# Side-chain swaps in an antibody Fv designed against FlhE

The target was the flagellar protein FlhE from Enterobacterales.

Target sequence: MKIVFWLLLTVPALAAAADGGWQASGAGPALSNRGVQVSSQPLRPAAPVGGTMTDVYWRYTLSAPAPTGLQVRLCSENRCVAIEGGSGMTRGLTNVAAGESLRFIWLAEGKGRLFPTLRVVSHEVMVNYH

Starting Fv, numbered sequentially along each chain: VH: EVQLVQSGAEVKKPGESLKISCKGSGYSLISRYVGWVRQMPGKGLEWMGDIYIYSSHIYYSEKFKVQVTISADKSISTAYLQWSSLKASDTAMYYCARRGDEGISAYAYWGQGTLVTVSS VL: DIVMTQTPLSLSVTPGQPASISCRSSQSIVNEFTDVFLHWYLQKPGQSPQLLIYEVSNRAEGVPDRFSGSGSGTDFTLKISRVEAEDVGVYYCMQNLEGLRTFGQGTKVEIK

Predicted complex (target, then binder):
């Protein structure tokens, strides 16, 4: 009696480095004073992701036109990069772990109150990663 | 409540290998960095490196990157610190620590420490 | 690497009196206005370190308001307005610019 051994060619599940993206958004904080930096809540992927960031797209909306001297940073837990305008793309967070949280930090240069209080109505990121 | 539980104290001889562990509670650890910090007897704190548990993305201290290996097993929410060949100068307390939840980089949570003693 | 230098290395304080600890970095750890990469820890005798102040001036949860932090650029300060017996231990500053961390040497605070 011959026993035939089937050679099972198991294709390993592709443990690919993830090429993908995630998006998150939220309501932003209020800015009441010049010279006082204000941070958003952290934005995180809905589920854990692997790999490292490539392009990061951002958008935020203010309740009024940007005040003069508005400085904005987009920060991972390890790095901050300067961003210009209310929307755009940066590669300055390249190689940050893709699942790291991101937050915005706003500072209107100078002293005194912002009148009326400036609100960040919304903020969001779209993170590409490989 | 977040807790980090480290493996127990170790007594080793020079030249032996060692792997110590830091296990976190729940899902929140796998989406976080865990760091390793050395404290030699009577000395201050020295940062060794950070690992993002889910992806195993690592930051190493330049001093330690050729001396130790940092790794993780995301399936059990565990970070590891290991030596291929221990030296007497590796005698120290080793802490693991996790970053805070508000997108801050500070170590908000610390393990109880693992004492490693290397003597002949 | 960025070197963090603490002064003094040892401090003996009468209970109820203020204390001040300085931490200086060998190069700027600030992206101009984003002083978010400087933190303070306390290690009480026989214990693991605990977070005291994060991002220069924010108290960690449960930390009394007698602790305050300040500074920017290269110069940072931790103040204790009224030292209590439970404040004994070693205080460390730490920077983490670009994901690389460096502790200061530590400042031992004792009650005299």
């Amino acid at each position: 009696m011959k026993i035939v051994f089937w050679l099972l060619l198991t294709v390993p599940a592709l443990a690919a480095a993830a090429d993908g993206g995630w998006q998150a958004s939220g309501a932003g904080p209020a800015l009441s004073n010049r010279g006082v930096q204000v941070s958003s809540q952290p934005l995180r992927p809905a589920a854990p992701v692997g790999g490292t960031m490539t392009d990061v797209y951002w958008r935020y909306t203010l309740s009024a036109p940007a005040p003069t001297g508005l400085q904005v940073r987009l920060c991972s837990e390890n790095r901050c990069v300067a961003i210009e305008g209310g929307s755009g793309m940066t590669r300055g967070l390249t190689n940050v772990a893709a699942g790291e949280s991101l937050r915005f930090i706003w500072l209107a240069e100078g002293k005194g109150r912002l009148f009326p209080t400036l609100r960040v109505v919304s903020h969001e990121v779209m993170v590409n990663y490989h | 409540e977040v807790q980090l539980v480290q493996s127990g104290a170790e007594v080793k001889k020079p030249g032996e290998s060692l792997k110590i562990s830091c296990k976190g509670s729940g899902y929140s650890l796998i989406s976080r960095y865990v760091g390793w910090v050395r404290q030699m007897p009577g000395k201050g704190l020295e940062w060794m490196g950070d690992i993002y548990i889910y992806s195993s993305h690592i930051y190493y201290s330049e001093k330690f990157k050729v001396q130790v290996t940092i790794s993780a097993d995301k399936s059990i929410s565990t970070a590891y610190l290991q030596w291929s060949s221990l030296k007497a100068s590796d005698t120290a307390m080793y802490y693991c620590a996790r970053r805070g939840d508000e997108g801050i980089s500070a170590y908000a949570y610390w393990g109880q420490g693992t004492l490693v003693t290397v003597s002949s | 690497d960025i070197v963090m230098t603490q002064t003094p290395l040892s401090l003996s304080v009468t209970p109820g009196q203020p204390a001040s600890i300085s931490c200086r970095s060998s190069q700027s750890i600030v992206n101009e206005f984003t002083d978010v990469f400087l933190h303070w820890y306390l290690q009480k005798p026989g214990q693991s370190p605990q977070l005291l102040i994060y991002e220069v001036s924010n108290r960690a949860e449960g930390v009394p308001d007698r602790f305050s932090g300040s500074g920017s650029g290269t110069d940072f300060t931790l103040k204790i307005s009224r030292v209590e017996a439970e404040d004994v231990g070693v205080y460390y500053c730490m920077q983490n610019l670009e994901g690389l961390r460096t502790f200061g040497q530590g400042t031992k605070v004792e009650i005299k």

All structures and effects were computed, not measured, with each effect judged by comparing how a model rated the predicted interfaces.

## Design 1: VH I30V and VL G99L

Swapping in VH I30V and VL G99L was predicted to weaken binding greatly. VH I30 in CDR-H1 had grazed target P48, and VL G99 in CDR-L3 had grazed target N78. The model could not place the variant reliably, leaving its contacts unknown. Leucine may have crowded the loop, though the shorter valine could also have contributed. Neither swap was kept.

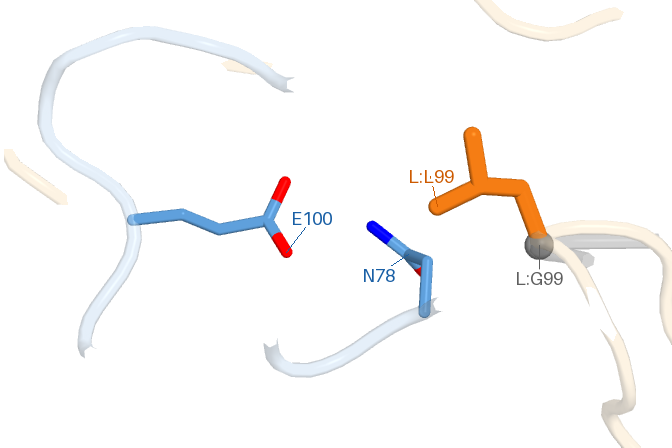
VL G99L laid onto the earlier pose near target N78 and E100, with the old side chain gray, the new one orange and target residues blue. Only one of the repeated predictions is pictured each time, with dashes for its possible hydrogen bonds; the description keeps to bonds found in a majority of the models.

## Design 2: VL N96E and VL L97F

With VL N96E and L97F in CDR-L3, the design ranked far below the start and was dropped. VL N96 had lightly touched target E77 and N78, and VL L97 had just reached N78. No dependable complex emerged. A glutamate near target E77 might have been repelled, but its effect could not be separated from that of the bulkier phenylalanine.

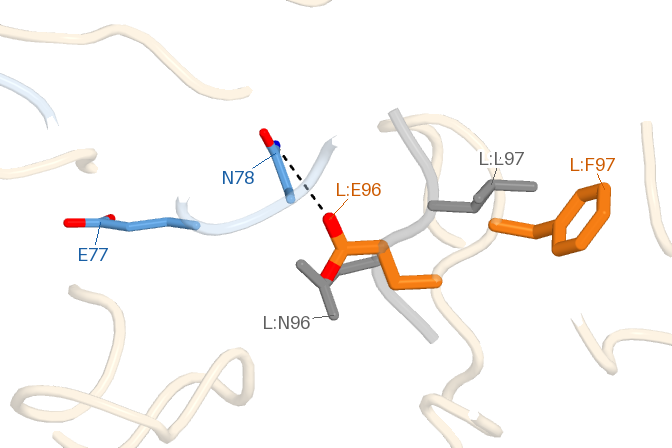
VL N96E and L97F beside target E77 and N78.

## Design 3: VH Y54R

VH Y54R in CDR-H2 was predicted to be very harmful and was not kept. The tyrosine had rested against target P48, V49 and G50, whereas the arginine variant had no convincing placement. This uncharged stretch of loop probably suited a flat ring better than a flexible, charged side chain.

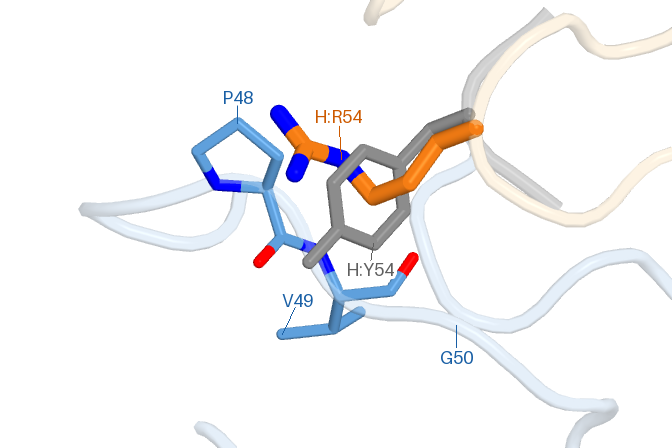
VH Y54R laid onto the earlier pose, with target P48, V49 and G50.

## Design 4: VL F37G and VL N96D

VL F37G with N96D made the Fv far less likely to bind, by the model, so the start was retained. VL F37 in CDR-L1 had covered target N78, R79 and C80, while VL N96 had skimmed target E77 and N78. The new contacts could not be trusted. Glycine removed the ring's packing surface and aspartate added negative charge near target E77, and either could explain the loss.

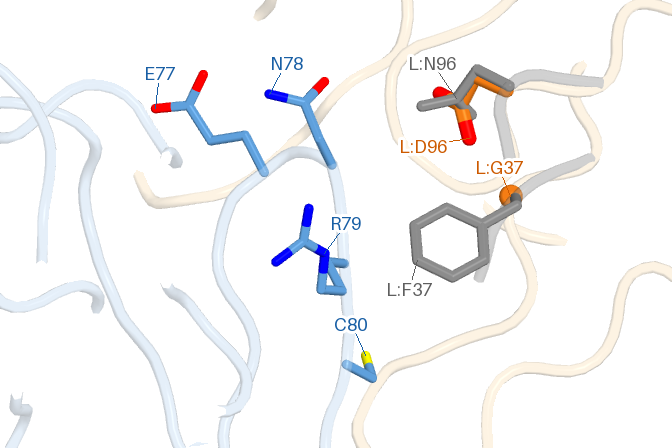
VL F37G and N96D laid onto the earlier pose, with target E77, N78, R79 and C80.

## Design 5: VH R32K and VH E102S

The design carrying VH R32K and E102S was predicted to bind more weakly than the start and was set aside. VH R32 in CDR-H1 had sat near the like charge of target R44, and the lysine made no lasting contact. In CDR-H3, VH E102 had brushed target Q41, P42, R44 and R103, while serine reached only P42 and R44.

Elsewhere, VH R99 gained a salt bridge to target E100, and VL T34 settled against target C80. However, VH Y52 lost its packing on target A97 and its hydrogen bond to the target G99 backbone, and VH Y59 left target N78. These CDR-H2 losses may have outweighed the gains.

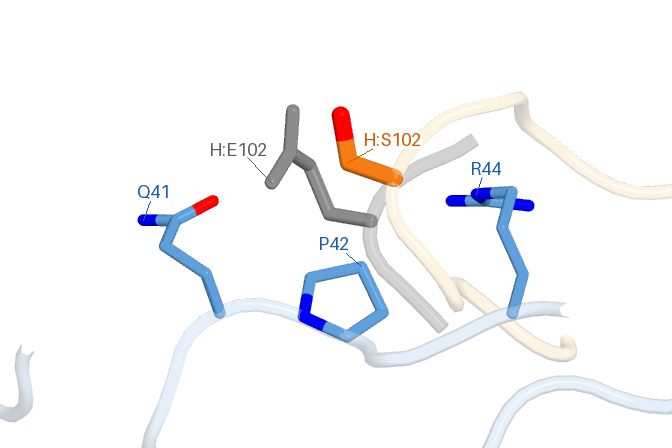
VH E102S with target Q41, P42 and R44.

## Design 6: VH I30L and VH Y33N

Together, VH I30L and Y33N in CDR-H1 were predicted to weaken binding sharply, and both were discarded. VH I30 had only skirted target P48, but VH Y33 had hydrogen-bonded to target N78 and E100 and lain against E100. The variant's position on FlhE was uncertain. Asparagine was plausibly too short to replace the tyrosine, although this pair did not isolate it.

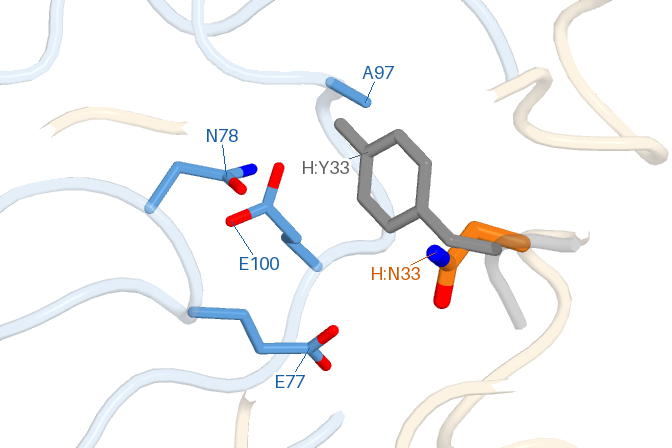
VH Y33N laid onto the earlier pose, with target E77, N78, A97 and E100.

## Design 7: VH Y33R and VH Y52T

VH Y33R combined with Y52T ranked far lower, leaving the start as the best design so far. The swaps removed both the ring that linked target N78 and E100 and the ring that lay on target A97 and G99 and bonded to the G99 backbone. No reliable arrangement replaced these contacts. Any attraction between arginine and target E100 apparently could not compensate.

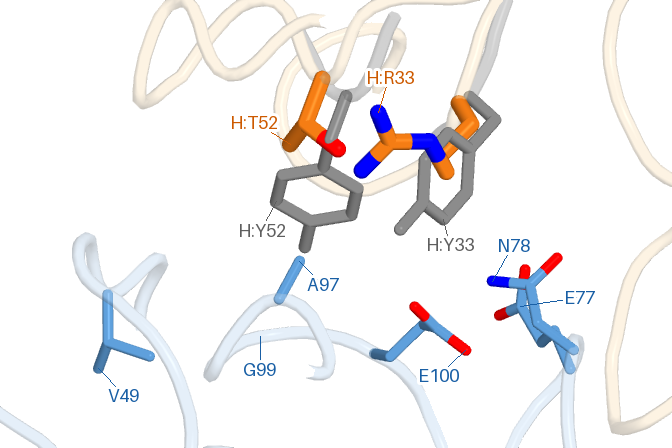
VH Y33R and Y52T laid onto the earlier pose, near target N78, A97, G99 and E100.

## Design 8: VL G99S

On its own, VL G99S was predicted to be very harmful, so glycine stayed. Its marginal contact with target N78 did not explain the result, and the serine variant could not be docked with confidence. Since the leucine design had also fared badly, CDR-L3 may have needed glycine's small size or backbone freedom here.

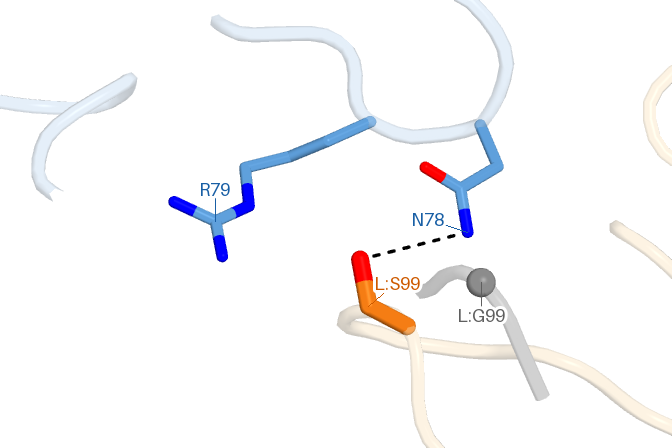
VL G99S beside target N78 and R79.

## Design 9: VH G103Y and VH S105D

By the model, VH G103Y and S105D in CDR-H3 made binding much less likely, and neither went forward. VH G103 had lightly met target P42, R44, E77, S101 and R103, and VH S105 had just reached E77. Without a trustworthy complex, the cause remained an inference: tyrosine may not have fitted the confined space, and aspartate may have repelled target E77.

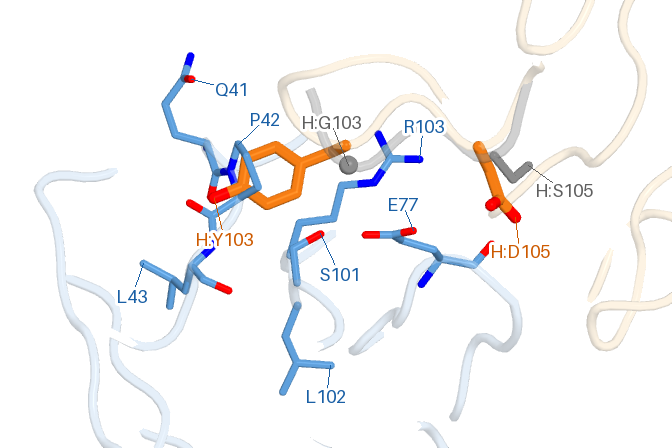
VH G103Y and S105D laid onto the earlier pose, near target P42, E77, S101 and R103.

## Design 10: VH R32Q and VL L97Y

With VH R32Q and VL L97Y, the Fv was predicted to bind far more weakly, and the pair was dropped. Glutamine removed the positive charge near target R44, yet the model found no dependable fit. VL L97, at the fringe of target N78, may have lacked room for a ring, as design 2 also suggested. Neither position was tested alone.

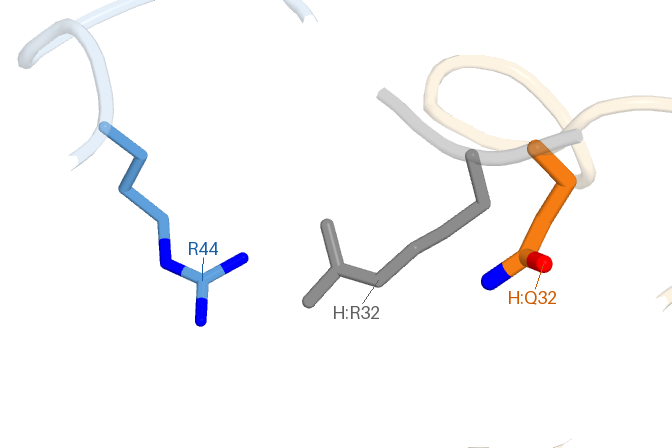
VH R32Q with target R44.

## Design 11: VH Y33H

The single swap VH Y33H ranked far below the start and was not kept. Histidine is aromatic and can form hydrogen bonds, but it gave no credible complex. Alongside the asparagine and arginine designs, this suggested that linking target N78 and E100 depended on tyrosine's reach and hydroxyl.

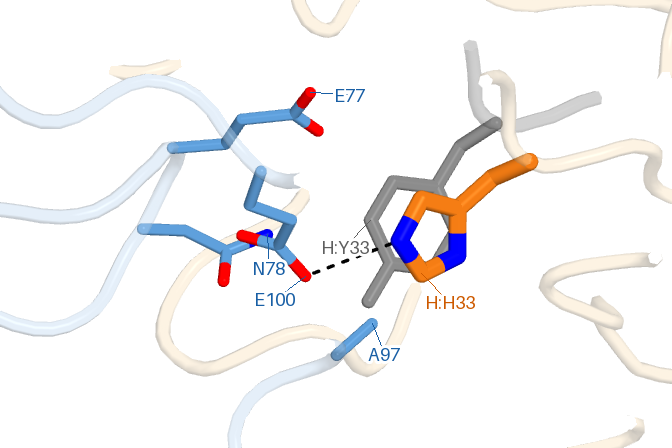
VH Y33H with target E77, N78, A97 and E100.

## Design 12: VL L38F

VL L38F in CDR-L1 was predicted to strengthen binding greatly, and this became the best design so far. Neither leucine nor phenylalanine touched FlhE consistently, so direct contacts did not explain the gain. The larger ring may have packed within the Fv and steadied the loop carrying VL F37.

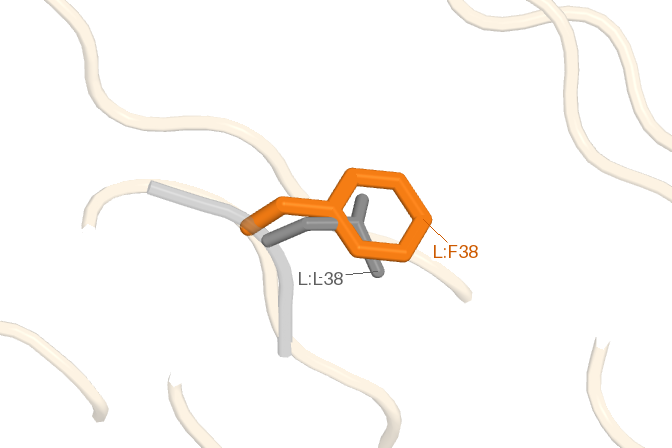
VL L38F, with no target residue close enough to be drawn.

## Design 13: VL N31E and VL N96L

Added to design 12, VL N31E and N96L were predicted to be helpful, and both were carried forward. VL position 31 in CDR-L1 had no stable target contact before or after. Where VL N96 had only brushed target E77 and N78, leucine packed against N78. VL V36 also gained packing on target C75 and I105, while VL E98 lost its backbone hydrogen bond to target N78. Better nonpolar packing may have outweighed that loss, but neither swap could be credited alone.

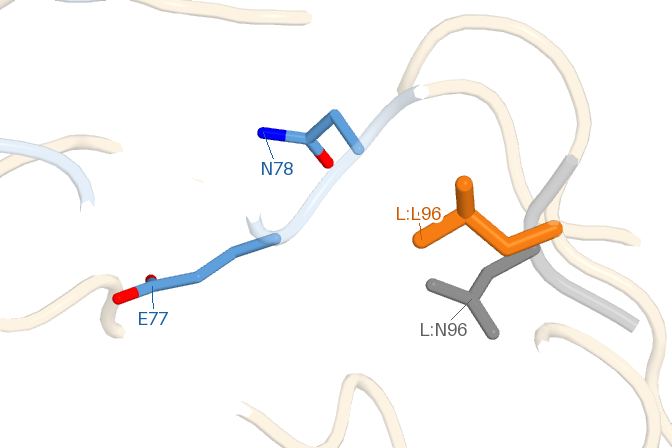
VL N96L beside target E77 and N78.

## Design 14: VH R99N and VH I104W

VH R99N and I104W in CDR-H3 were predicted to weaken binding relative to design 13, which was retained. VH R99 had hydrogen-bonded to target N78 and the E77 backbone, whereas asparagine bonded only to E77. Tryptophan, like isoleucine, merely grazed target R103. VL F33 also lost target A82, and VL V36 lost target C75. The missing bond and reduced packing could both have mattered.

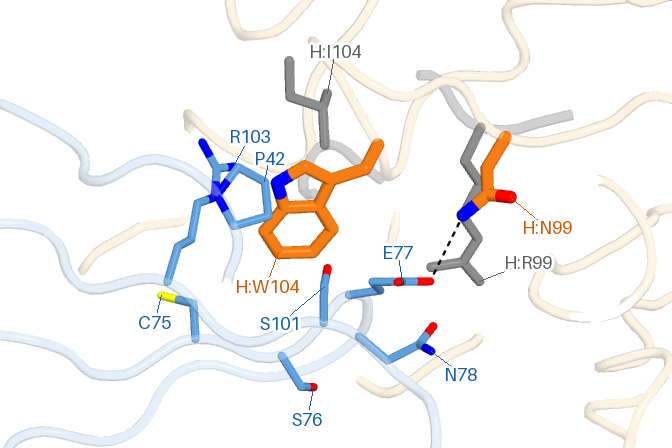
VH R99N and I104W near target C75, E77, N78 and R103.

## Design 15: VL F33H

VL F33H in CDR-L1 was predicted to be harmless, ranking about level with design 13, and was not adopted. Phenylalanine had lain across target R73, C80, V81 and A82. Histidine kept the packing on target R73 and C80 and added a hydrogen bond to R73. VL D35 gained a hydrogen bond to target Q37, while VL V36 lost target C75 and I105. The polar gains seemed to balance the lost packing.

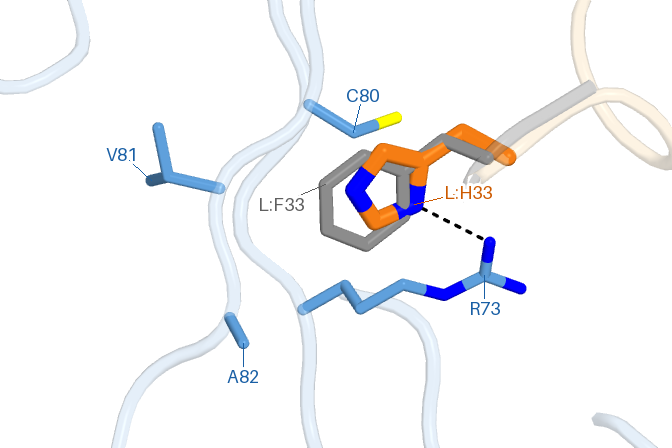
VL F33H with target R73, C80, V81 and A82.

## The resulting Fv: VL N31E, L38F and N96L

Design 13 was the best overall. It ranked far above the start, and its interface was predicted with confidence.

Final sequence: VH: EVQLVQSGAEVKKPGESLKISCKGSGYSLISRYVGWVRQMPGKGLEWMGDIYIYSSHIYYSEKFKVQVTISADKSISTAYLQWSSLKASDTAMYYCARRGDEGISAYAYWGQGTLVTVSS VL: DIVMTQTPLSLSVTPGQPASISCRSSQSIVEEFTDVFFHWYLQKPGQSPQLLIYEVSNRAEGVPDRFSGSGSGTDFTLKISRVEAEDVGVYYCMQLLEGLRTFGQGTKVEIK

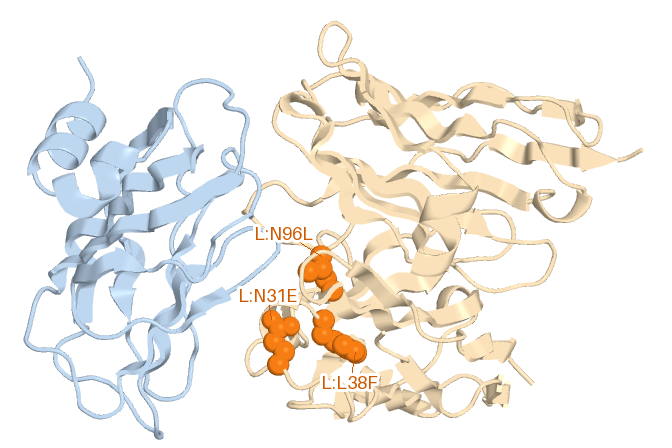
The final complex, with FlhE pale blue, the Fv pale orange and the side chains of VL N31E, L38F and N96L as orange spheres.

## What FlhE wanted from a binder

The predictions favored surrounding the target's E77–R79 loop with both polar and packing partners. VH Y33 and R99 supplied hydrogen bonds, VH Y59 and VL F37 and L96 packed against target N78, and VL E98 paired with target R79. Aromatic side chains covered neighboring loops, with VH Y54 on target P48–G50 and VH Y52 on target A97 and G99. On the strands, acidic VL D35 and E55 met target R73 and R103, respectively, and nonpolar VL V36 lay on target C75, C80 and I105.

Single swaps gave the clearest guidance, favoring tyrosine at VH 33 and 54, glycine at VL 99 and phenylalanine behind the interface at VL 38. VL 33 accepted either phenylalanine or histidine. Paired swaps argued more tentatively against acids near target E77, rings at VL 97 or VH 103, and shortening VH Y52, VH R99 or VL F37.